Client: The target is a nucleotidyltransferase family protein from Mycobacteriales.

Target sequence: SVRAGLAEADRMRADYAVLHVIDTPDVGPAVVARVLGRAVSSGSGLARAYFGDRPGHPVVIARRHWPALLKRLSGDRGAGDYLRDRPDVENVECGDLAGGQDIDEP

Starting binder: MMLLRVPLFFIDGDSENIDRLVNYVREIAEEVFKVLKENGLNVLGLIFYVDMKDEELREEFRRRVEEILPKILREFNNQ

Predicted starting complex, target first:
Amino acid sequence: SVRAGLAEADRMRADYAVLHVIDTPDVGPAVVARVLGRAVSSGSGLARAYFGDRPGHPVVIARRHWPALLKRLSGDRGAGDYLRDRPDVENVECGDLAGGQDIDEP
Amino acid sequence: MMLLRVPLFFIDGDSENIDRLVNYVREIAEEVFKVLKENGLNVLGLIFYVDMKDEELREEFRRRVEEILPKILREFNNQ
């Protein structure tokens, strides 16, 4: 779970957590790299991938946000809800990097 | 010089093809390390989480990822 992952990240003294859905071949490594880079360079330390109008994964969250995020997860809400309520999240356009299925042909 | 550790973990996965998943993780780790290097940052370790039904497969996946990430990190730090 996200809670378990953040506990491990904290134990390892990680500064950022990257939350991503595994086995999503249409969202390749370049998307992850772009979103992470934006989070690292931002003042908020928060970034998420967008594919046009649709928010998606990965989501990158700096360590300072994890306590508040964990409270929101306990409240029956996910990481997306936490980010949706904040005006300082980097919304990273990744449509040009989306998997071949969505980009290949009209 | 600051040291950053970026755990990569995955929230949801229902796959039995561990080889494909491990390769996907490796590719992501390589790109993540590249981004961190370009920003003058270092990574000490990455953490991947996968929510698999089969506990034995989940543990095997974790074990294999833990074997490859230190090698990638070591190669990255030697560059």

Consultant: Every structure and outcome here is a computed prediction, untested by experiment.

Client: Binder Tyr49 hydrogen-bonds to the backbone of target Ser1. Would you expect Tyr49→Met to destabilise the complex?

Consultant: No, predicted stability stays about the same. The binder repositions, and Met49 lies against target Leu19, His20, Val21 and His57, perhaps offsetting the lost bond. The starting design remains the incumbent.

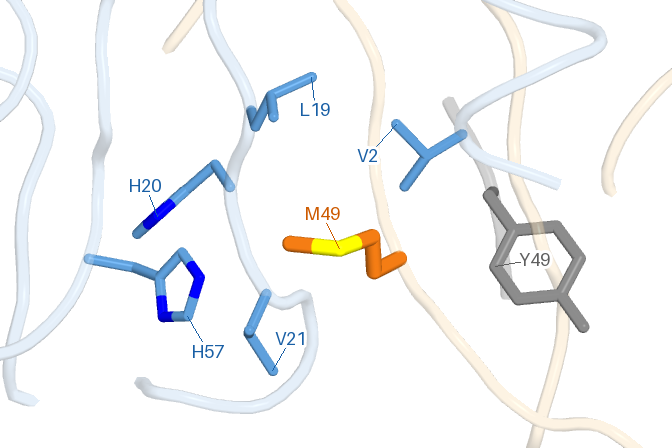
Tyr49→Met near target Leu19, His20 and Val21, with the old binder overlaid on the new pose; old side chains are gray, new ones orange and target residues blue. Each close-up shows one of several predicted models, with close polar atoms joined by dashes; the text goes by what most predictions agree on, which may be fewer bonds.

Client: Asn39, in the binder's first helix, has no steady target contact. Does Asn39→Gln cost us any binding?

Consultant: No, it gains predicted binding and becomes the incumbent. Gln39 hydrogen-bonds to the backbone of target Gly37, probably because its extra methylene lets the amide reach.

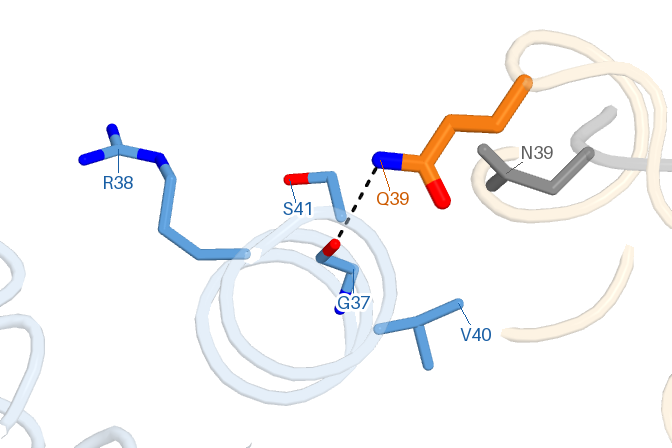
Asn39→Gln beside target Gly37, Val40 and Ser41.

Client: In this incumbent's first strand, Phe9 touches target Val18, Val32 and Leu36; Phe10 touches Ser1, Val2, Gly5 and Leu19; and Asp12 pairs backbones with His20 and Ile22. What do Phe9→Tyr, Phe10→Leu and Asp12→Ala do to the complex's strength?

Consultant: They weaken it in the model. The strand slips by a residue: Tyr9 takes Phe10's site, Leu10 moves to target His20 and Ile22, and Ala12 loses the backbone pairing. The slip may explain the loss, but no single change can be blamed.

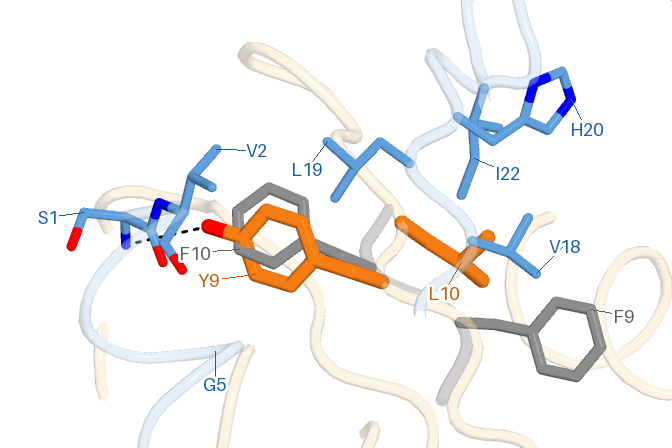
Phe9→Tyr and Phe10→Leu near target Val2, Leu19, His20 and Ile22.

Client: Binder Leu8 touches target Ala9, Val35 touches Ala33, and Ile47 touches Met12. Would Leu8→Ile, Val35→Gln and Ile47→Ser destabilise the complex?

Consultant: No, stability likely holds, so the incumbent stays. Ile8 meets target Val18, Gln35 keeps Ala33, and Ser47 only grazes Met12. A bulky hydrophobe at 47 seems dispensable.

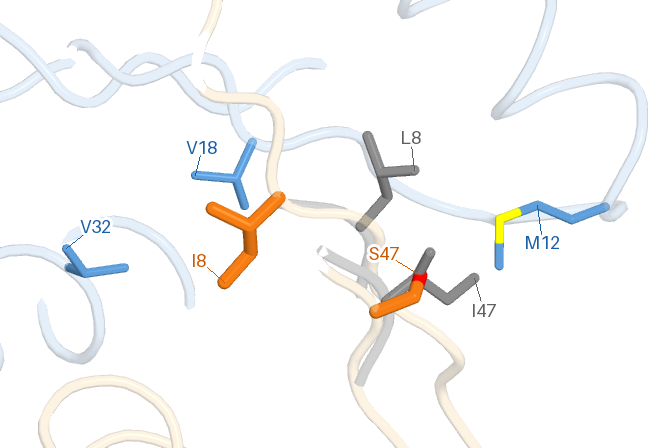
Leu8→Ile and Ile47→Ser near target Met12, Val18 and Val32.

Client: Binder Val6 bonds through its backbone to target Asp15, Glu31 touches Pro29 and Ala30, and Phe10 sits by Leu19. Do Val6→Phe, Phe10→Met and Glu31→Leu cost us binding?

Consultant: Yes, predicted binding drops. Phe6 and Leu31 keep the same partners, while Met10 loses target Ser1. A flexible chain may fill that site less well than a ring, though the changes are not separated.

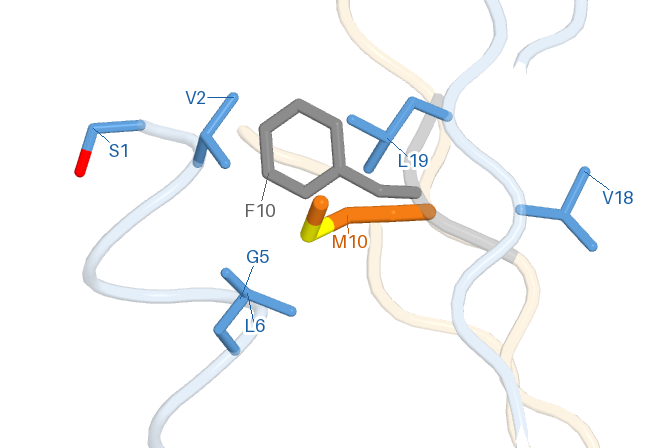
Phe10→Met among target Ser1, Val2, Gly5 and Leu19.

Client: Binder Met1 has no steady contact, Leu4 touches target Tyr16, and Ile11 touches Ile22. What do Met1→Ser, Leu4→Val and Ile11→Phe do to the complex?

Consultant: They are predicted to strengthen it, and all carry forward. Phe11 spans target His20 and Ile22, whereas the new serine stays clear and Val4 only brushes Asp15. The ring's broader coverage is a plausible reason, though not isolated.

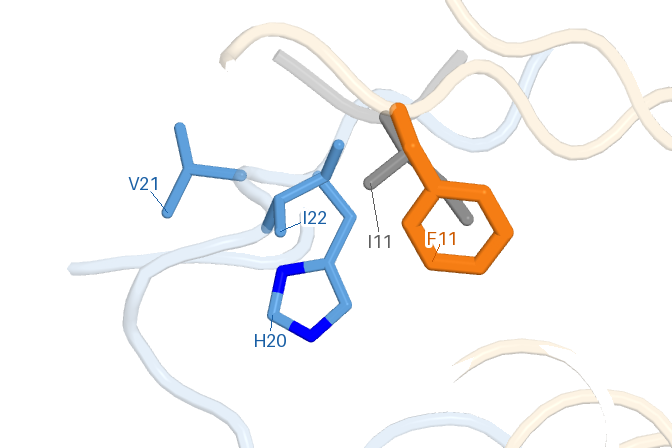
Ile11→Phe beside target His20, Val21 and Ile22.

Client: Binder Phe10 touches target Ser1, Gly5 and Leu19, Glu27 touches Pro29, and Val35 touches Ala33. Would you expect Phe10→Leu, Glu27→Asp and Val35→Tyr to destabilise the complex?

Consultant: Yes, it is likely destabilised. Leu10 stays in the site, Asp27 keeps Pro29, and Tyr35 adds target Arg34. However, binder Phe9 loses target Leu36, and binder Tyr24 loses Gly28 and Pro29, so the interface may fit less snugly.

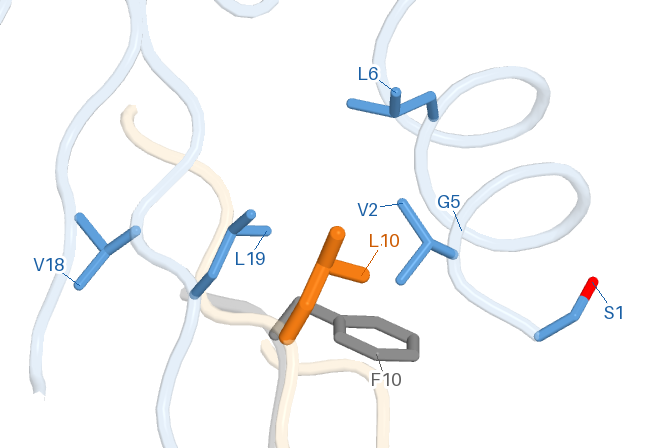
Phe10→Leu among target Val2, Gly5, Leu6 and Leu19.

Client: Binder Leu8 touches target Glu8 and Ala9, Gly45 has no steady contact, and Ile47 touches Met12. Do Leu8→Trp, Gly45→Lys and Ile47→Gln cost us anything?

Consultant: No, modelled binding improves, making this the incumbent. Trp8 extends to target Gly5 and Ala14 while keeping its backbone pairing with Tyr16 and Val18. Gln47 keeps Met12, which Lys45 just skims. Small glycine and alanines plausibly leave room for a broad ring, but credit belongs to the set.

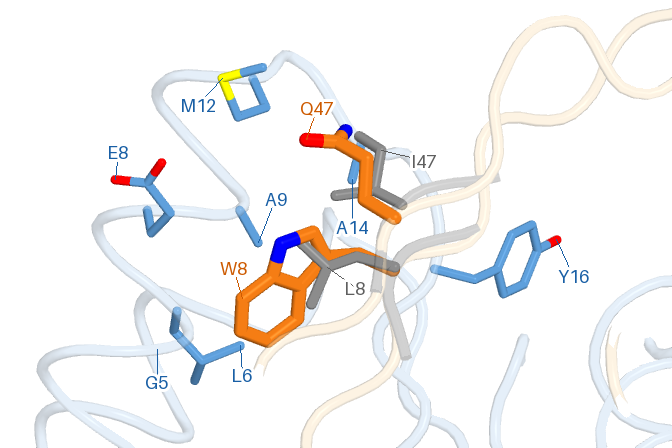
Leu8→Trp and Ile47→Gln near target Gly5, Ala9, Met12 and Ala14.

Client: Binder Gly13 and Met52 lightly touch target Ile22, and Leu57 has no steady contact. What do Gly13→Lys, Met52→Leu and Leu57→Arg do to the complex's strength?

Consultant: They weaken it greatly in the prediction, although Lys13 forms a salt bridge with target Asp23. Leu52 and Arg57 make no lasting contact. Perhaps the loop needs glycine's flexibility, or arginine disturbs the binder's fold.

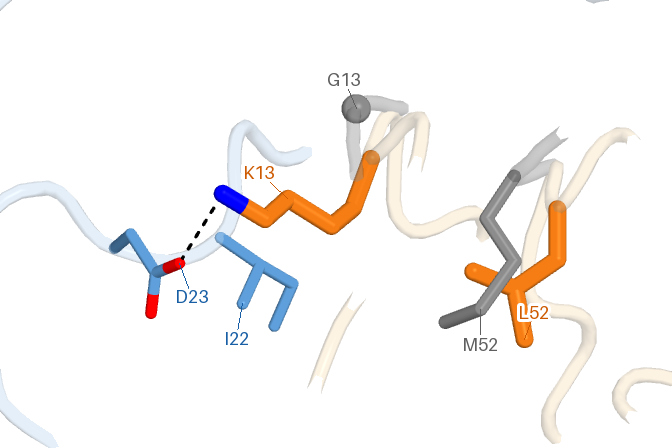
Gly13→Lys and Met52→Leu near target Ile22 and Asp23.

Client: Binder Phe10 rests against target Ser1, Val2, Gly5 and Leu19. Would Phe10→Leu alone destabilise the complex?

Consultant: Yes, it is likely destabilised. Leu10 keeps the backbone pairing with target Val18 and His20 but loses Ser1 and Val2. This isolates position 10, and suggests that the site rewards a large, flat side chain beyond mere hydrophobicity.

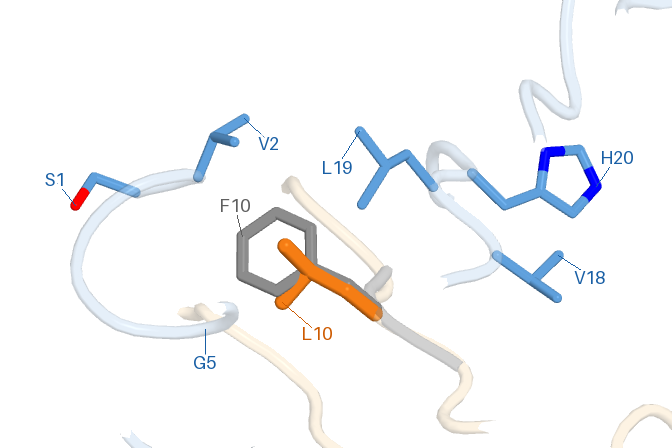
Phe10→Leu near target Ser1, Val2, Gly5 and Leu19.

Client: Binder Pro7 touches target Leu36, Trp8 covers Gly5, Glu8, Ala9 and Ala14, and Val35 touches Ala33. Do Pro7→Tyr, Trp8→Ile and Val35→Glu cost us binding?

Consultant: No, predicted binding holds, and the incumbent stays. Tyr7 takes over Trp8's backbone pairing and much of its patch, Ile8 moves to target Val18, and Glu35 adds Gly37. One aromatic ring apparently stands in for another.

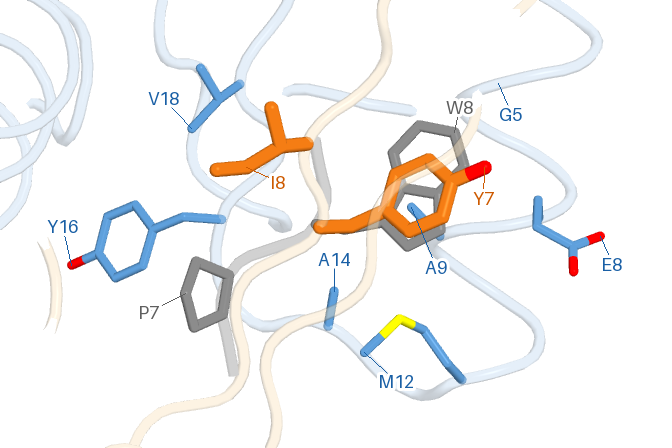
Pro7→Tyr and Trp8→Ile near target Gly5, Glu8, Ala9 and Val18.

Client: Binder Pro7 touches target Leu36, Gly13 grazes Ile22, and Glu16 has no steady contact. What do Pro7→Tyr, Gly13→Lys and Glu16→Arg do to the complex?

Consultant: They sharply weaken the modelled complex. The binder sits differently, with Tyr7 in Trp8's place, and neither Lys13 nor Arg16 engages the target. With Trp8 still present, the two rings may compete for one site.

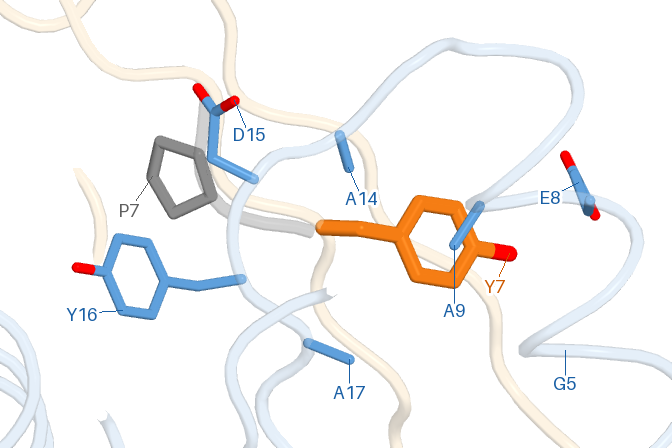
Pro7→Tyr near target Gly5, Glu8, Ala9 and Tyr16.

Client: Binder Met2 has no steady contact, Pro7 touches target Leu36, and Phe10 occupies the Leu19 site. Would Met2→Arg, Pro7→Tyr and Phe10→Leu destabilise the complex?

Consultant: Yes, a large loss of stability is predicted. Tyr7 again takes Trp8's pairing, Leu10 slides to target His20 and Ile22, and Arg2 stays clear. The slipped strand probably compounds the cost of losing Phe10.

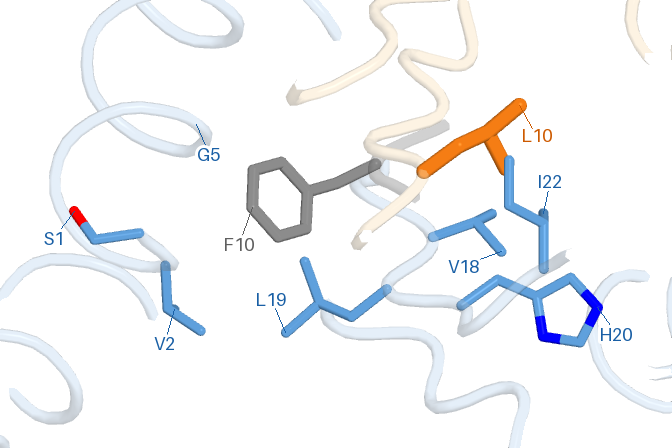
Phe10→Leu near target Leu19, His20 and Ile22.

Client: Binder Phe9 touches target Val18 and Val32, Pro7 touches Leu36, and Gly13 grazes Ile22. Do Pro7→Tyr, Phe9→Gln and Gly13→Lys cost us binding?

Consultant: Yes, much predicted binding is lost. The binder moves, Tyr7 displaces Trp8, Gln9 enters Phe10's site and hydrogen-bonds to target Ser1, and Lys13 finds no partner. A polar amide is probably a poor substitute for a ring there.

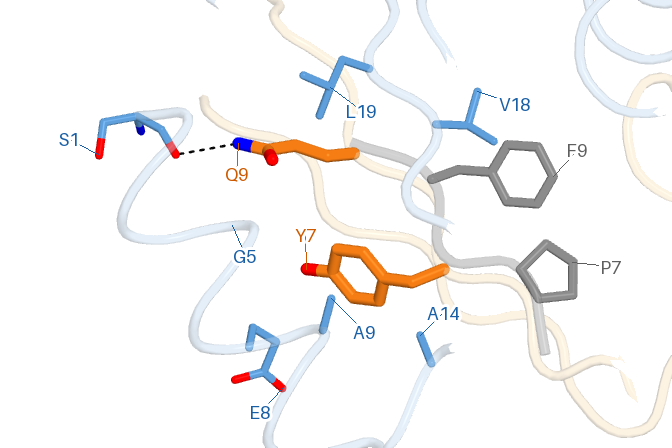
Pro7→Tyr and Phe9→Gln near target Ser1, Gly5, Ala9 and Leu19.

Client: Binder Glu16, in a loop, has no steady target contact. What does Glu16→Arg alone do to the complex's strength?

Consultant: It weakens the predicted complex. Arg16 stays clear of the target too, and binder Arg5 even gains a salt bridge with target Asp15, so the contacts don't explain the loss.

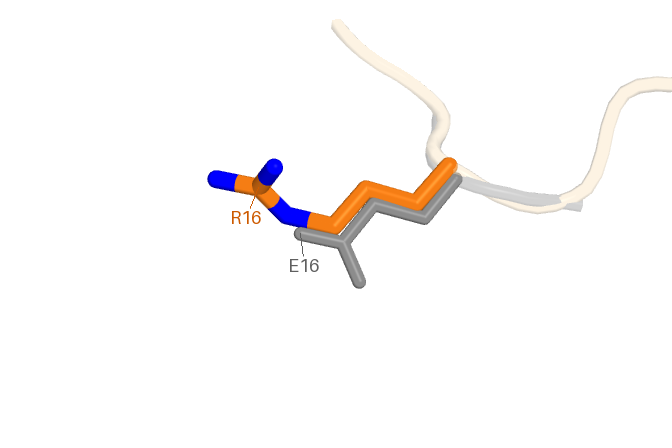
Glu16→Arg, with no target residue close enough to be drawn.

Client: Binder Ile28 touches target Pro29 and Val32, binder Leu36 touches target Val40, and binder Asp51 hydrogen-bonds to the backbone of target Ser1. Would Ile28→Leu, Leu36→Arg and Asp51→Ser destabilise the complex?

Consultant: Yes, it is likely much less stable. The binder settles differently: Leu28 keeps its partners, but Arg36 leaves Val40 and Ser51 loses the hydrogen bond. Putting a charge at a hydrophobic contact and shortening a polar side chain could both contribute.

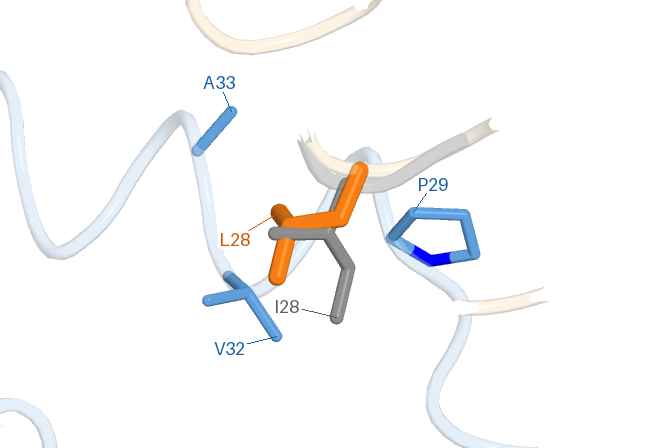
Ile28→Leu beside target Pro29, Val32 and Ala33.

Client: Binder Phe10 sits by target Leu19, Phe11 spans His20 and Ile22, and Tyr24 hydrogen-bonds to His20 and the Val27 backbone. Do Phe10→Val, Phe11→Trp and Tyr24→Glu cost us binding?

Consultant: Yes, predicted binding falls steeply. None of the new residues keeps a steady target contact. These aromatics probably anchor the interface together, though their shares cannot be separated.

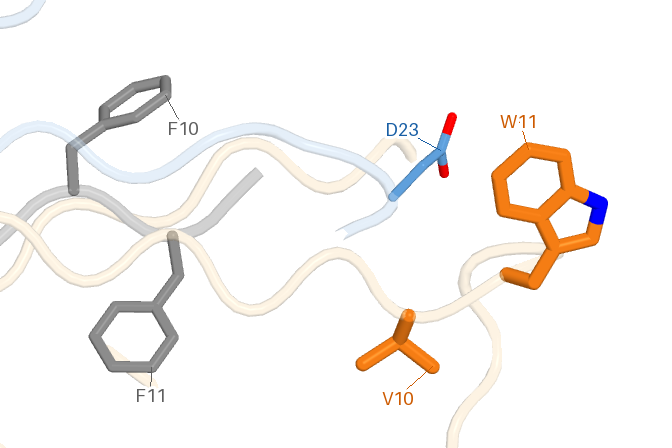
Phe10→Val and Phe11→Trp with target Asp23, the old binder overlaid on the new pose.

Client: Binder Asp12 pairs backbones with target His20 and Ile22, Leu21 touches Ile22, and Val35 touches Ala33. What do Asp12→Ser, Leu21→Gln and Val35→Tyr do to the complex?

Consultant: They weaken it greatly in the model. Each keeps its partners, and Tyr35 adds target Gly37, but binder Pro7 loses target Leu36 and Phe9 loses target Val32. Polar Gln21 may suit Ile22 poorly, or bulky Tyr35 may push the helices apart.

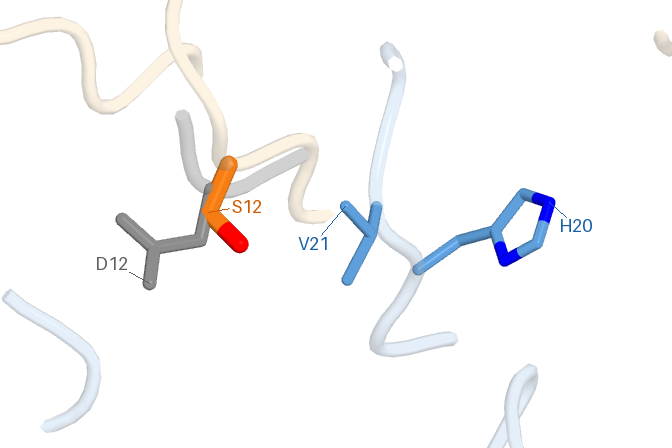
Asp12→Ser beside target His20 and Val21.

Client: Binder Arg5 lies against target Tyr16 and Val40, Phe9 against Val18 and Val32, and Val35 against Ala33. Would Arg5→Asn, Phe9→Leu and Val35→Glu destabilise the complex?

Consultant: Yes, it is likely destabilised severely. Asn5 moves to target Ala14, Leu9 to His20, and binder Val6 loses its bonds to Asp15. Glu35, which adds Gly37, appeared earlier in a neutral variant, so suspicion falls more on positions 5 and 9.

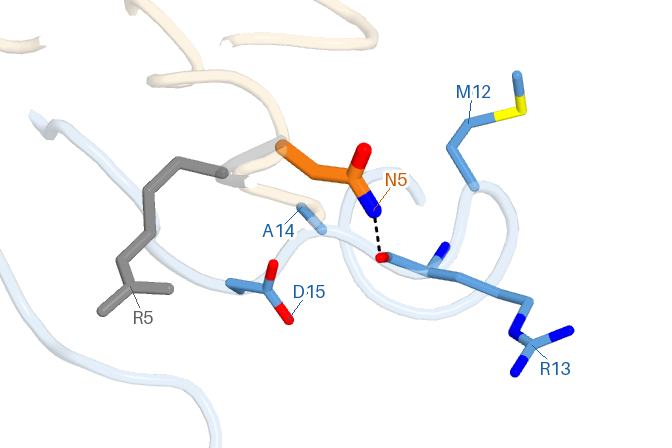
Arg5→Asn near target Arg13, Ala14 and Asp15.

Client: Which design comes out best overall?

Consultant: The incumbent carrying Met1→Ser, Leu4→Val, Leu8→Trp, Ile11→Phe, Asn39→Gln, Gly45→Lys and Ile47→Gln. Its predicted binding is far better than the start's, and its interface is modelled with confidence.

Final sequence: SMLVRVPWFFFDGDSENIDRLVNYVREIAEEVFKVLKEQGLNVLKLQFYVDMKDEELREEFRRRVEEILPKILREFNNQ

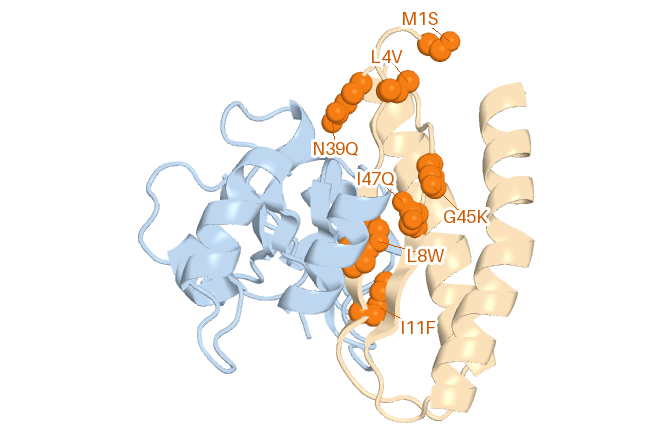
The final complex, with the target pale blue, the binder pale orange and side chains that differ from the start as orange spheres.

Client: What does this target want from a binder?

Consultant: The predictions favor a strand that pairs with the target's backbone from Asp15 to Ile22 and carries aromatic side chains. Binder Trp8 covers target Gly5 and Ala9, Phe9 meets Val18 and Val32, Phe10 fills the site by Val2 and Leu19, and Phe11 spans His20 and Ile22. Of these, only Phe10 is supported by a change made alone.

Along the binder's first helix, they favor Tyr24 hydrogen-bonding to target His20, hydrophobic residues at 21, 28, 32 and 36, and a glutamine at 39 long enough to reach the backbone of target Gly37. Positions 35 and 47 can tolerate some polar side chains.

They disfavor leucine at 10 and arginine at 16, each predicted to weaken binding on its own. From combined changes only, they also argue against Tyr7 alongside Trp8, lysine at 13, tyrosine at 35, and polar or charged replacements at the hydrophobic contacts of 9, 21 and 36.